# Substitutions in a nanobody against a Vibrio DUF2541 family protein

The starting design is a 122-residue nanobody (VHH) that sits against the strands and adjoining loops of a DUF2541 family protein from Vibrio. Every structure and binding outcome here comes from computation, not experiment.

Target sequence: MRWFTAFIALVAFNVSANTLTLSSHPDTLAQNIRSSWQECDEQTWCEDKLAYYRGSYVAEATISQSSLEIELLSEFSTHQLSQLQLNLRSDGFSLQSVEVMGERFDISQQSSQHSVSEINASLVQFINRYPQTVARQLAWQSELWDAELISDGEIISLRFMSRD

Starting design: QVQLQESGGGLVQAGGSLRLSCAASGNIDPDDIYGWYRQAPGKEREFVASIYKRRLTRYADSVKGRFTISRDNAKNTVYLQMNSLKPEDTAVYYCAVKDLLNPSPGGERYYWGQGTQVTVSS

A model of the two together, with the target as the first chain:
Amino acid sequence: MRWFTAFIALVAFNVSANTLTLSSHPDTLAQNIRSSWQECDEQTWCEDKLAYYRGSYVAEATISQSSLEIELLSEFSTHQLSQLQLNLRSDGFSLQSVEVMGERFDISQQSSQHSVSEINASLVQFINRYPQTVARQLAWQSELWDAELISDGEIISLRFMSRD
Amino acid sequence: QVQLQESGGGLVQAGGSLRLSCAASGNIDPDDIYGWYRQAPGKEREFVASIYKRRLTRYADSVKGRFTISRDNAKNTVYLQMNSLKPEDTAVYYCAVKDLLNPSPGGERYYWGQGTQVTVSS
């Protein structure tokens, strides 16, 4: 009877999926991950179905004494790639650079020489030079996080790294 | 440089099973994407399955539910379990690896094995 009650409690947890919210300080988020995700390797926690905004992802976190890294993984789609960029902006990230086909567009470097309007126009031209299925790497930054969004037309990887 | 060696191919009756292995050696990055591709005579090479970090798997529609890709990092080996085999699965099967985190130009990011023959008889 007592082990039966514990079994029912475990089934109830399957209804409440973990959600990633980046508004907390990385130390608080790391503590929540240690307590709610499944440890799957040394210093690594895993979640097979993590909600981030309206999307669902395979996720992995690496926690050290001084840093937290979180990786979200999904199959590629143009919709998902676009949604993640909107979600990053909603979480206070700004785009720092885009790399496609060995060419790099560095937004932070151009801000000293050009207006926002000129930079945006050039960025749109740079991005539109290649189909969205072509491999690309977008570097993002917020107050507490660096983020790297990578897409190769097969999968999408979004990696968050806590800042000091 | 990465070297890939496939094994486990052979002749099997329709409805049967085979397990292919791909042993990887050389400069191995645990963040590489491993995949299986196949090529029947007179046809182009086609995607079968891929795996990233043992966590994210993808399958061609024609093999979903019948084939399973897996990876053993301790042995640097990728497997393709093929069940419910059909004559149309007859092909040379190639193991491939590519670097997700280096968005290099061109399609030559792949390293290919030599291939292993799978023949499914009626």

Numbering is sequential along each chain and follows no antibody scheme. The binder's CDR2 lies across target Val58, Leu73 and Ile155 and forms salt bridges with the surrounding Asp48, Glu60, Glu71 and Glu154. CDR3 reaches from target Asp152 and Glu154 past Ile150 to Ala135 and Met101, while CDR1 touches Ile155. Each candidate is made from, and compared with, the best design so far, called the baseline.

1. I33L/Y52N alters binder Ile33, which rests on target Ile155, and binder Tyr52, which hydrogen-bonds to target Glu71 and lies against Leu73 and Ile155. Grafting the pair onto the baseline greatly loosens its predicted grip. No reliable bound arrangement emerges. Losing the aromatic ring over the hydrophobic patch is a plausible cause, but the substitutions cannot be separated.

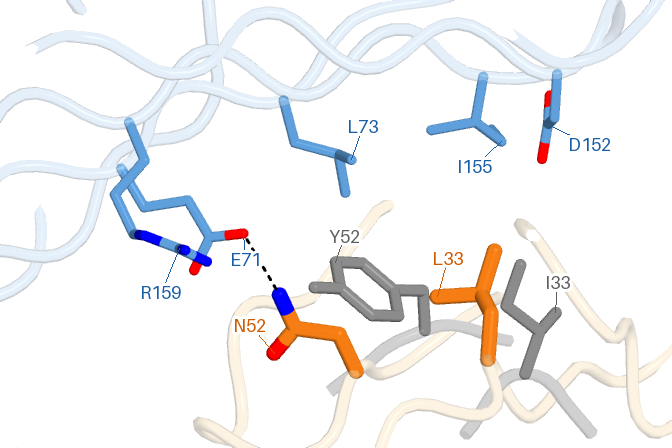
I33L/Y52N near target Glu71, Leu73 and Ile155, with old side chains gray, new ones orange and target residues blue. The close-ups each come from a single predicted structure, whose polar contacts are dashed; the description keeps to bonds found in a majority of the models.

2. Y52F/K98N removes the Tyr52 hydroxyl that bonds to target Glu71 and replaces binder Lys98, which forms salt bridges with target Asp152 and Glu154. The change sharply decreases predicted affinity. Phe52 keeps the ring's hydrophobic contacts, while Asn98 offers only a hydrogen bond to target Asp152. The lost positive charge beside these acidic residues probably matters, although it is not tested alone.

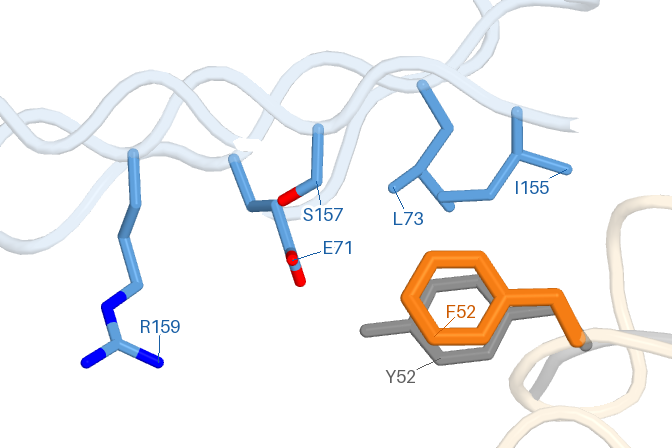
Y52F beside target Glu71, Leu73 and Ile155.

3. L100I/P105N changes binder Leu100, which contacts target Ile150, Asp152 and Ile155, and binder Pro105, which meets target Met101 and Gly102. Introducing both leaves predicted binding about the same, and the baseline is kept. Ile100 has no lasting contact and Asn105 only grazes target Met101. New backbone hydrogen bonds from binder Pro103 and Ser104 to target Met101 and Gly102 may compensate.

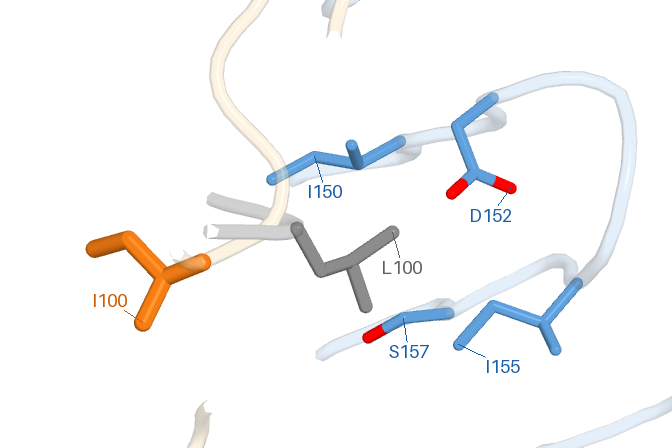
L100I with target Ile150, Asp152 and Ile155.

4. D31W/R58M replaces binder Asp31, which brushes target Arg159, and binder Arg58, which lies against target Glu75 and holds Glu154 through a salt bridge and a backbone hydrogen bond. Modelled binding by this variant trails that of the baseline. Trp31 rests on target Arg159, and Met58 on target Glu75 and Ile155, but this packing apparently cannot replace the charge pairing.

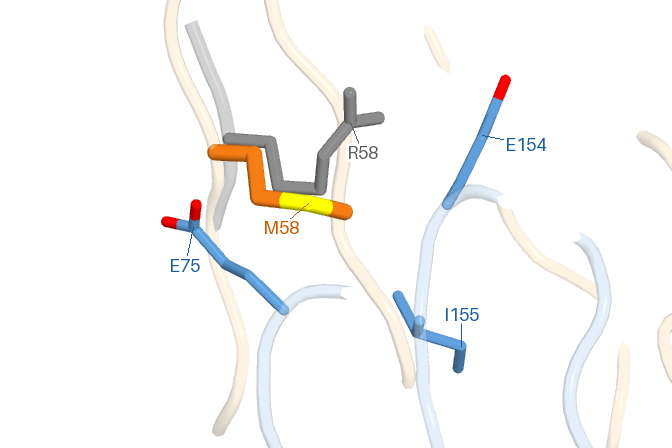
R58M with target Glu75, Glu154 and Ile155.

5. L101P/P105W alters binder Leu101, which touches target Ile150, and binder Pro105, next to target Met101 and Gly102. The pair counts as a loss for predicted binding. Pro101 contacts target Ile150 and Asp152, but Trp105 finds no stable partner. Binder Leu100 leaves target Ile150 and binder Arg55 loses its hydrogen bonds to the target backbone, suggesting a shift that new CDR3 contacts at target Glu99 and Gly102 do not repay.

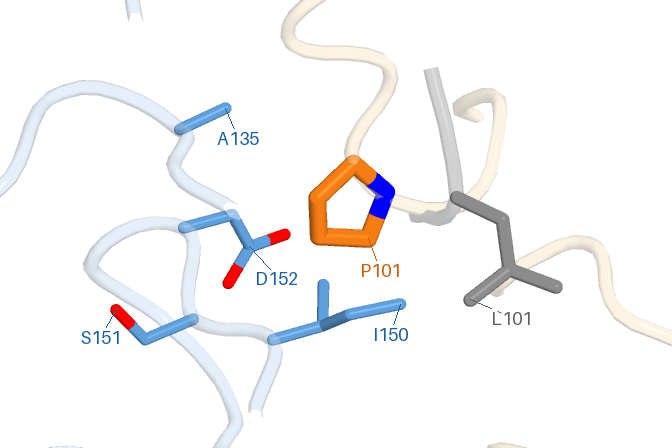
L101P near target Ile150 and Asp152, with the old binder laid onto the new pose.

6. K98Y/L100V replaces the lysine paired with target Asp152 and Glu154 and shortens the leucine on target Ile150, Asp152 and Ile155. Once both are made, the binder is expected to grip far more loosely than the baseline. It cannot be placed with confidence. Since candidate 3 tolerates losing the Leu100 contacts, the missing charge at position 98 is the likelier cause.

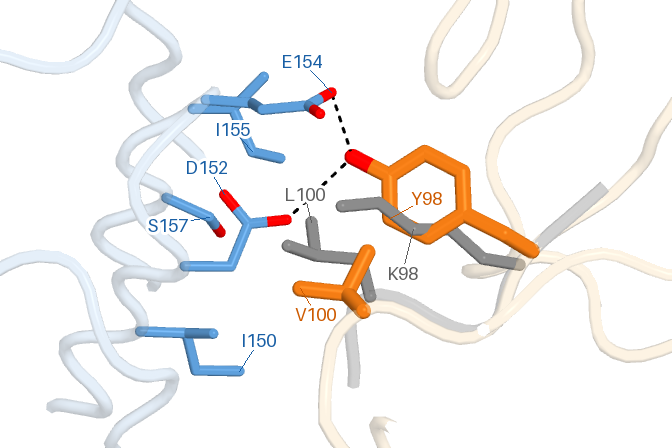
K98Y/L100V with target Ile150, Asp152, Glu154 and Ile155.

7. L56R/L100V combines the same shortening of Leu100 with a substitution at binder Leu56, which sits on target Leu73, Ser74 and Ile155. Adding these to the baseline severely weakens its modelled grip. No dependable complex results. Arginine would bring a charge onto a largely hydrophobic patch, which is probably costly, though Val100 may contribute.

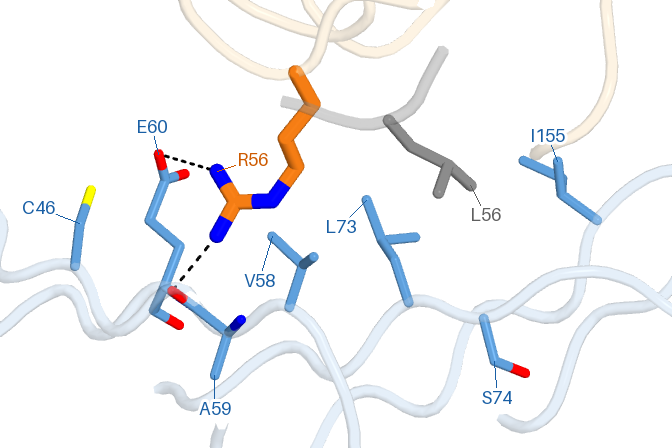
L56R among target Val58, Leu73, Ser74 and Ile155.

8. R55G/R58N replaces binder Arg58, the partner of target Glu154, and binder Arg55, which pairs with target Asp48, lies on Cys46 and Val58, and bonds to the backbone of Glu47 and Ala59. The change greatly decreases computed affinity. The binder's position becomes uncertain, plausibly because CDR2 loses charged anchors on both sides of its hydrophobic contact.

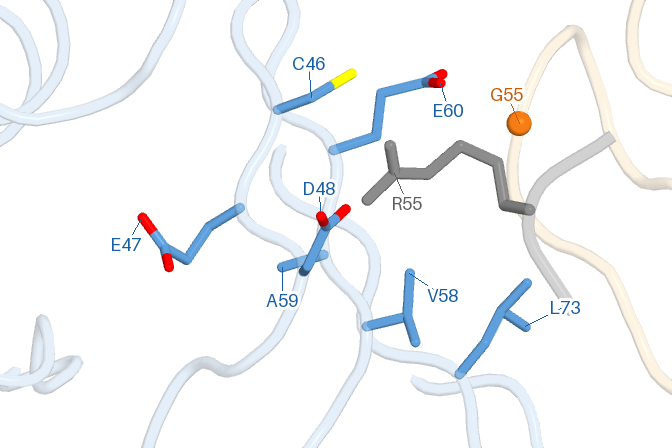
R55G with target Cys46, Asp48 and Val58.

9. K53R/R54H alters binder Lys53, which forms salt bridges with target Glu60 and Glu71 close to Arg159, and binder Arg54, which has no lasting contact. Introducing the pair raises predicted binding, and this candidate becomes the baseline. Arg53 keeps the bridge to target Glu71 and lies along Glu60 and Leu73. His54 fits against target Asp41 and Glu60 and hydrogen-bonds to both. Binder Arg55 trades its target Val58 and backbone contacts for a hydrogen bond to Gln38. Recruiting an idle position likely helps, though Arg53 may share the credit.

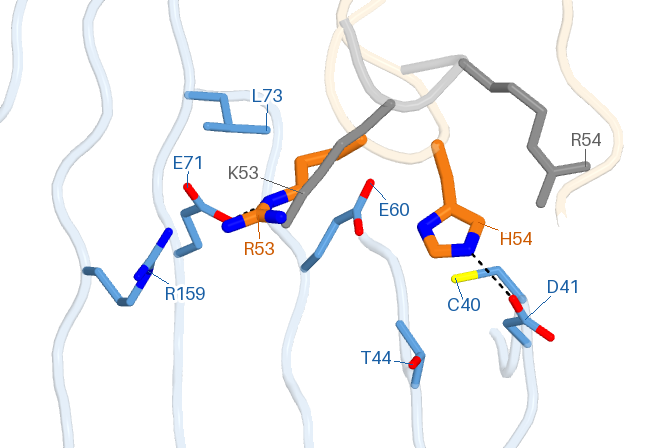
K53R/R54H with target Asp41, Glu60, Glu71 and Leu73.

10. L56R/L100Y changes binder Leu56, on target Leu73, Ser74 and Ile155, and binder Leu100, on target Ile150, Asp152 and Ile155. Predicted binding falls far behind that of the baseline. Again no trustworthy placement is found. The substitution shared with candidate 7 points to Arg56, although both candidates also alter position 100.

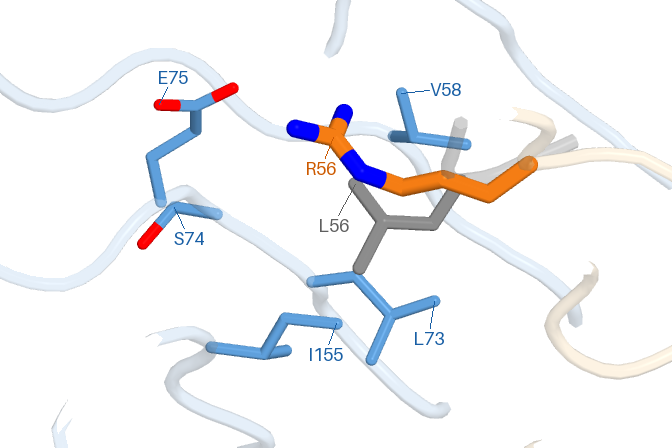
L56R with target Leu73, Ser74, Glu75 and Ile155.

11. R55H/Y110F replaces binder Arg55, now engaging target Gln38, Cys46 and Asp48, and binder Tyr110, which only skims target Glu154. The combination is a setback for predicted binding. His55 contacts target Cys46, Val58 and Glu60 and hydrogen-bonds to Asp48, but lacks the salt bridge and the Gln38 bond. Phe110 makes no stable contact. A mostly neutral histidine probably suits target Asp48 less well than arginine does.

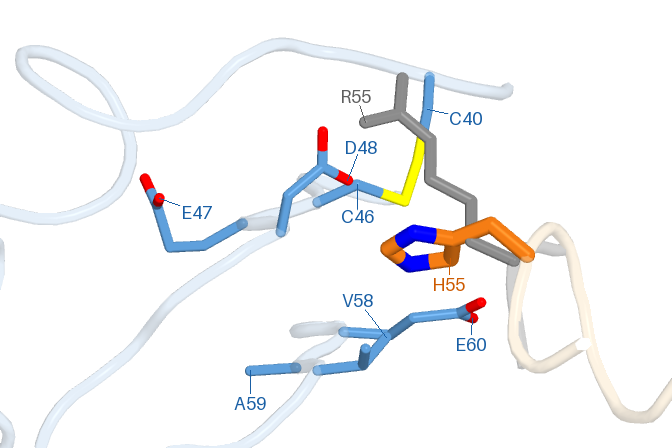
R55H with target Cys46, Asp48, Val58 and Glu60.

12. P30R/K98R alters binder Pro30, which has no persistent contact, and binder Lys98, paired with target Asp152 and Glu154. With both made, the binder is expected to grip more tightly, and they are carried forward. Arg30 forms a salt bridge with target Glu69, despite the like charge of nearby Arg159, and Arg98 preserves the lysine's bridges. Binder Tyr52 gains a hydrogen bond to target Arg159. The added charge pair may explain the gain, but neither substitution is isolated.

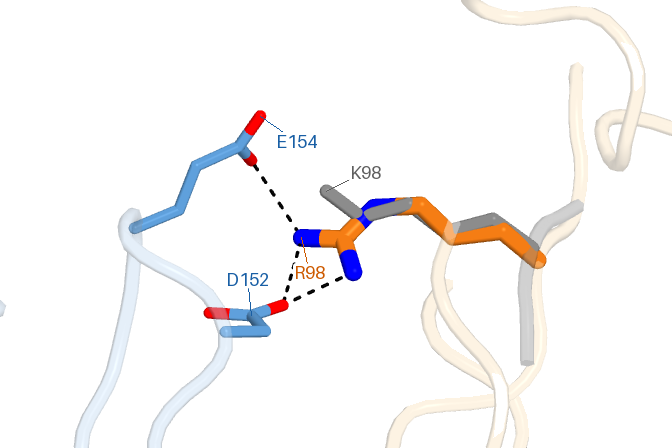
K98R with target Asp152 and Glu154.

13. H54L/R55Y replaces binder His54, which bonds to target Asp41 and Glu60 and touches Cys46, and binder Arg55, which engages target Gln38, Cys46 and Asp48. Grafting these onto the baseline greatly loosens its computed grip. Leu54 scarcely reaches target Glu60, and Tyr55 merely rests on target Cys46 and Val58. This acidic region appears to need hydrogen bonds and complementary charge more than bulk.

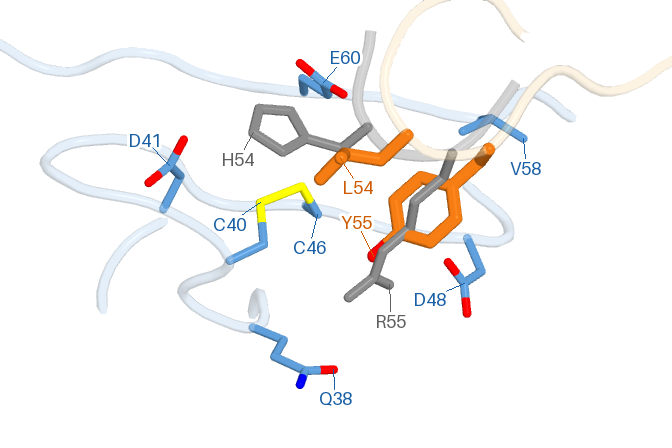
H54L/R55Y with target Gln38, Asp41, Cys46, Asp48 and Glu60.

14. R30D/Y52E changes binder Arg30, paired with target Glu69, and binder Tyr52, which bonds to target Glu71 and Arg159 and covers Leu73 and Ile155. The change steeply decreases predicted affinity. No convincing bound structure remains. The new carboxylates would face target Glu69 and Glu71, so repulsion probably compounds the loss of the ring.

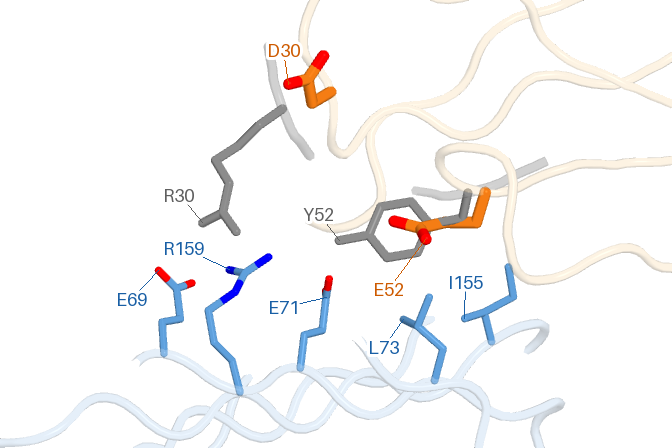
R30D/Y52E with target Glu69, Glu71, Leu73 and Arg159.

15. L56F/P103L enlarges binder Leu56, on target Leu73, Ser74 and Ile155, and binder Pro103, on target Ala135. Introducing both raises modelled binding, and the candidate becomes the baseline. Phe56 keeps the leucine's contacts and adds target Val58 and Glu75. Leu103 spreads across target Glu99, Ala135, Arg136 and Gln137, and its backbone hydrogen-bonds to that of Gly102. Fuller coverage of the surface at either or both sites is the likely reason.

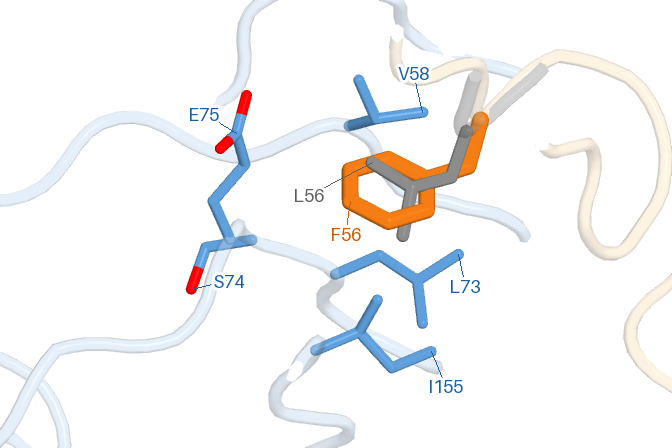
L56F with target Val58, Leu73, Ser74, Glu75 and Ile155.

16. Y52F/R98P removes the hydroxyl that bonds to target Glu71 and Arg159, along with the arginine bridging target Asp152 and Glu154. Computed binding trails the baseline by a wide margin. Phe52 stays on target Leu73 and Ile155, while Pro98 holds nothing steadily. As in candidates 2 and 6, a large loss accompanies an uncharged position 98, suggesting that its salt bridges are central.

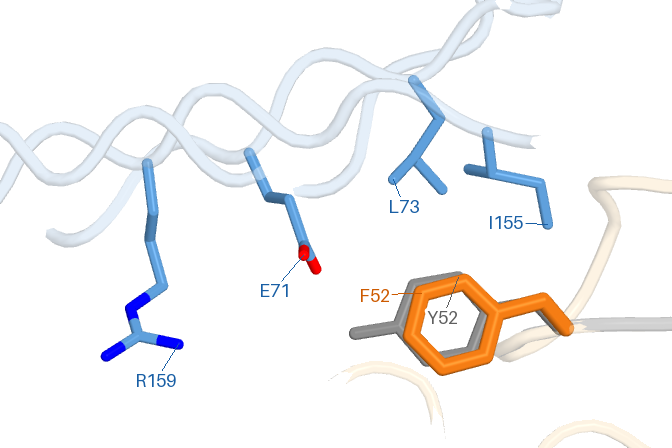
Y52F with target Glu71, Leu73, Ile155 and Arg159.

17. R55K/F56S alters binder Arg55, at target Gln38, Cys46 and Asp48, and binder Phe56, which spans the patch around target Val58, Leu73 and Ile155. The pair rates as a loss for predicted binding. Lys55 retains the bridge to target Asp48 and gains a backbone hydrogen bond to Glu60, but loses Gln38 and Cys46. Ser56 touches only target Leu73. With charge preserved, reduced packing is the probable cost.

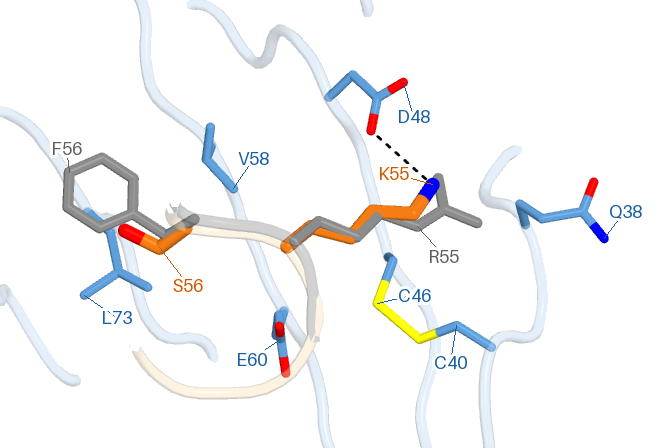
R55K/F56S with target Gln38, Cys46, Asp48, Val58 and Leu73.

18. Y52F/G107L again removes the hydroxyl bonded to target Glu71 and Arg159, and replaces binder Gly107, which has no regular contact. Once these are made, the binder is expected to grip about as tightly as the baseline, which is kept. Phe52 remains on target Leu73 and Ile155, Leu107 finds no partner, and binder Arg109 newly engages target Asp152 and Glu154. The hydroxyl thus seems dispensable, implicating position 98 in candidates 2 and 16, although Arg109 may be compensating here.

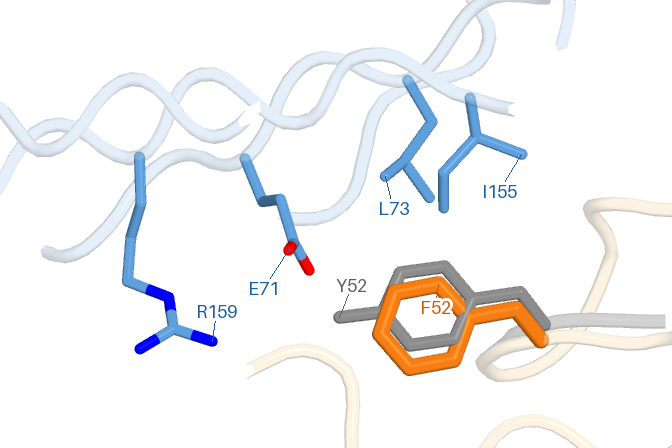
Y52F near target Glu71, Leu73, Ile155 and Arg159.

The best design is candidate 15, which carries P30R/K53R/R54H/L56F/K98R/P103L. Its predicted binding is far better than that of the starting design, and its interface is modelled with confidence.

Final design: QVQLQESGGGLVQAGGSLRLSCAASGNIDRDDIYGWYRQAPGKEREFVASIYRHRFTRYADSVKGRFTISRDNAKNTVYLQMNSLKPEDTAVYYCAVRDLLNLSPGGERYYWGQGTQVTVSS

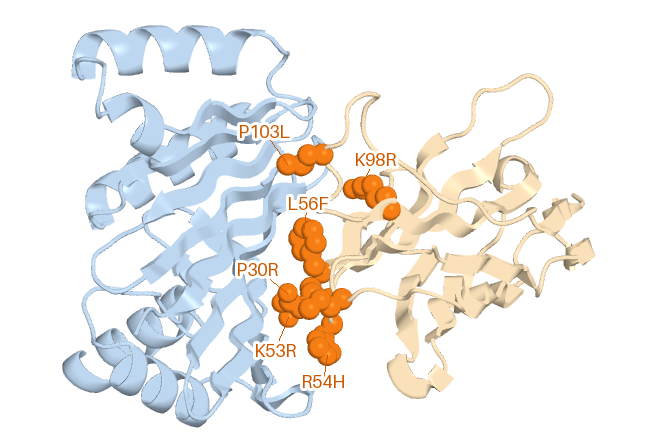
The whole final complex, with the target pale blue, the binder pale orange and side chains that differ from the start as orange spheres.

Against this target, the predictions favor a hydrophobic center ringed by positive charges and hydrogen-bond donors. The center, around target Val58, Leu73 and Ile155, suits an aromatic ring at binder position 52 and a large nonpolar residue such as phenylalanine at 56. Around it, binder position 98 needs arginine or lysine for target Asp152 and Glu154, and arginine is favored at 55 for target Asp48 and at 58 for target Glu75 and Glu154. Binder Arg30, Arg53 and His54 extend this ring to target Glu69, Glu71, Glu60 and Asp41, while binder Leu103 broadens the contact around target Ala135.

The predictions disfavor neutralizing binder positions 55, 58 or 98, placing acidic residues opposite the target's glutamates, replacing His54 and Arg55 with uncharged bulk, and putting small polar or charged side chains at 52 or 56. Binder positions 100, 105 and 107 tolerate some changes without a predicted gain. Because every candidate carries a pair of substitutions, these preferences for individual positions remain inferences.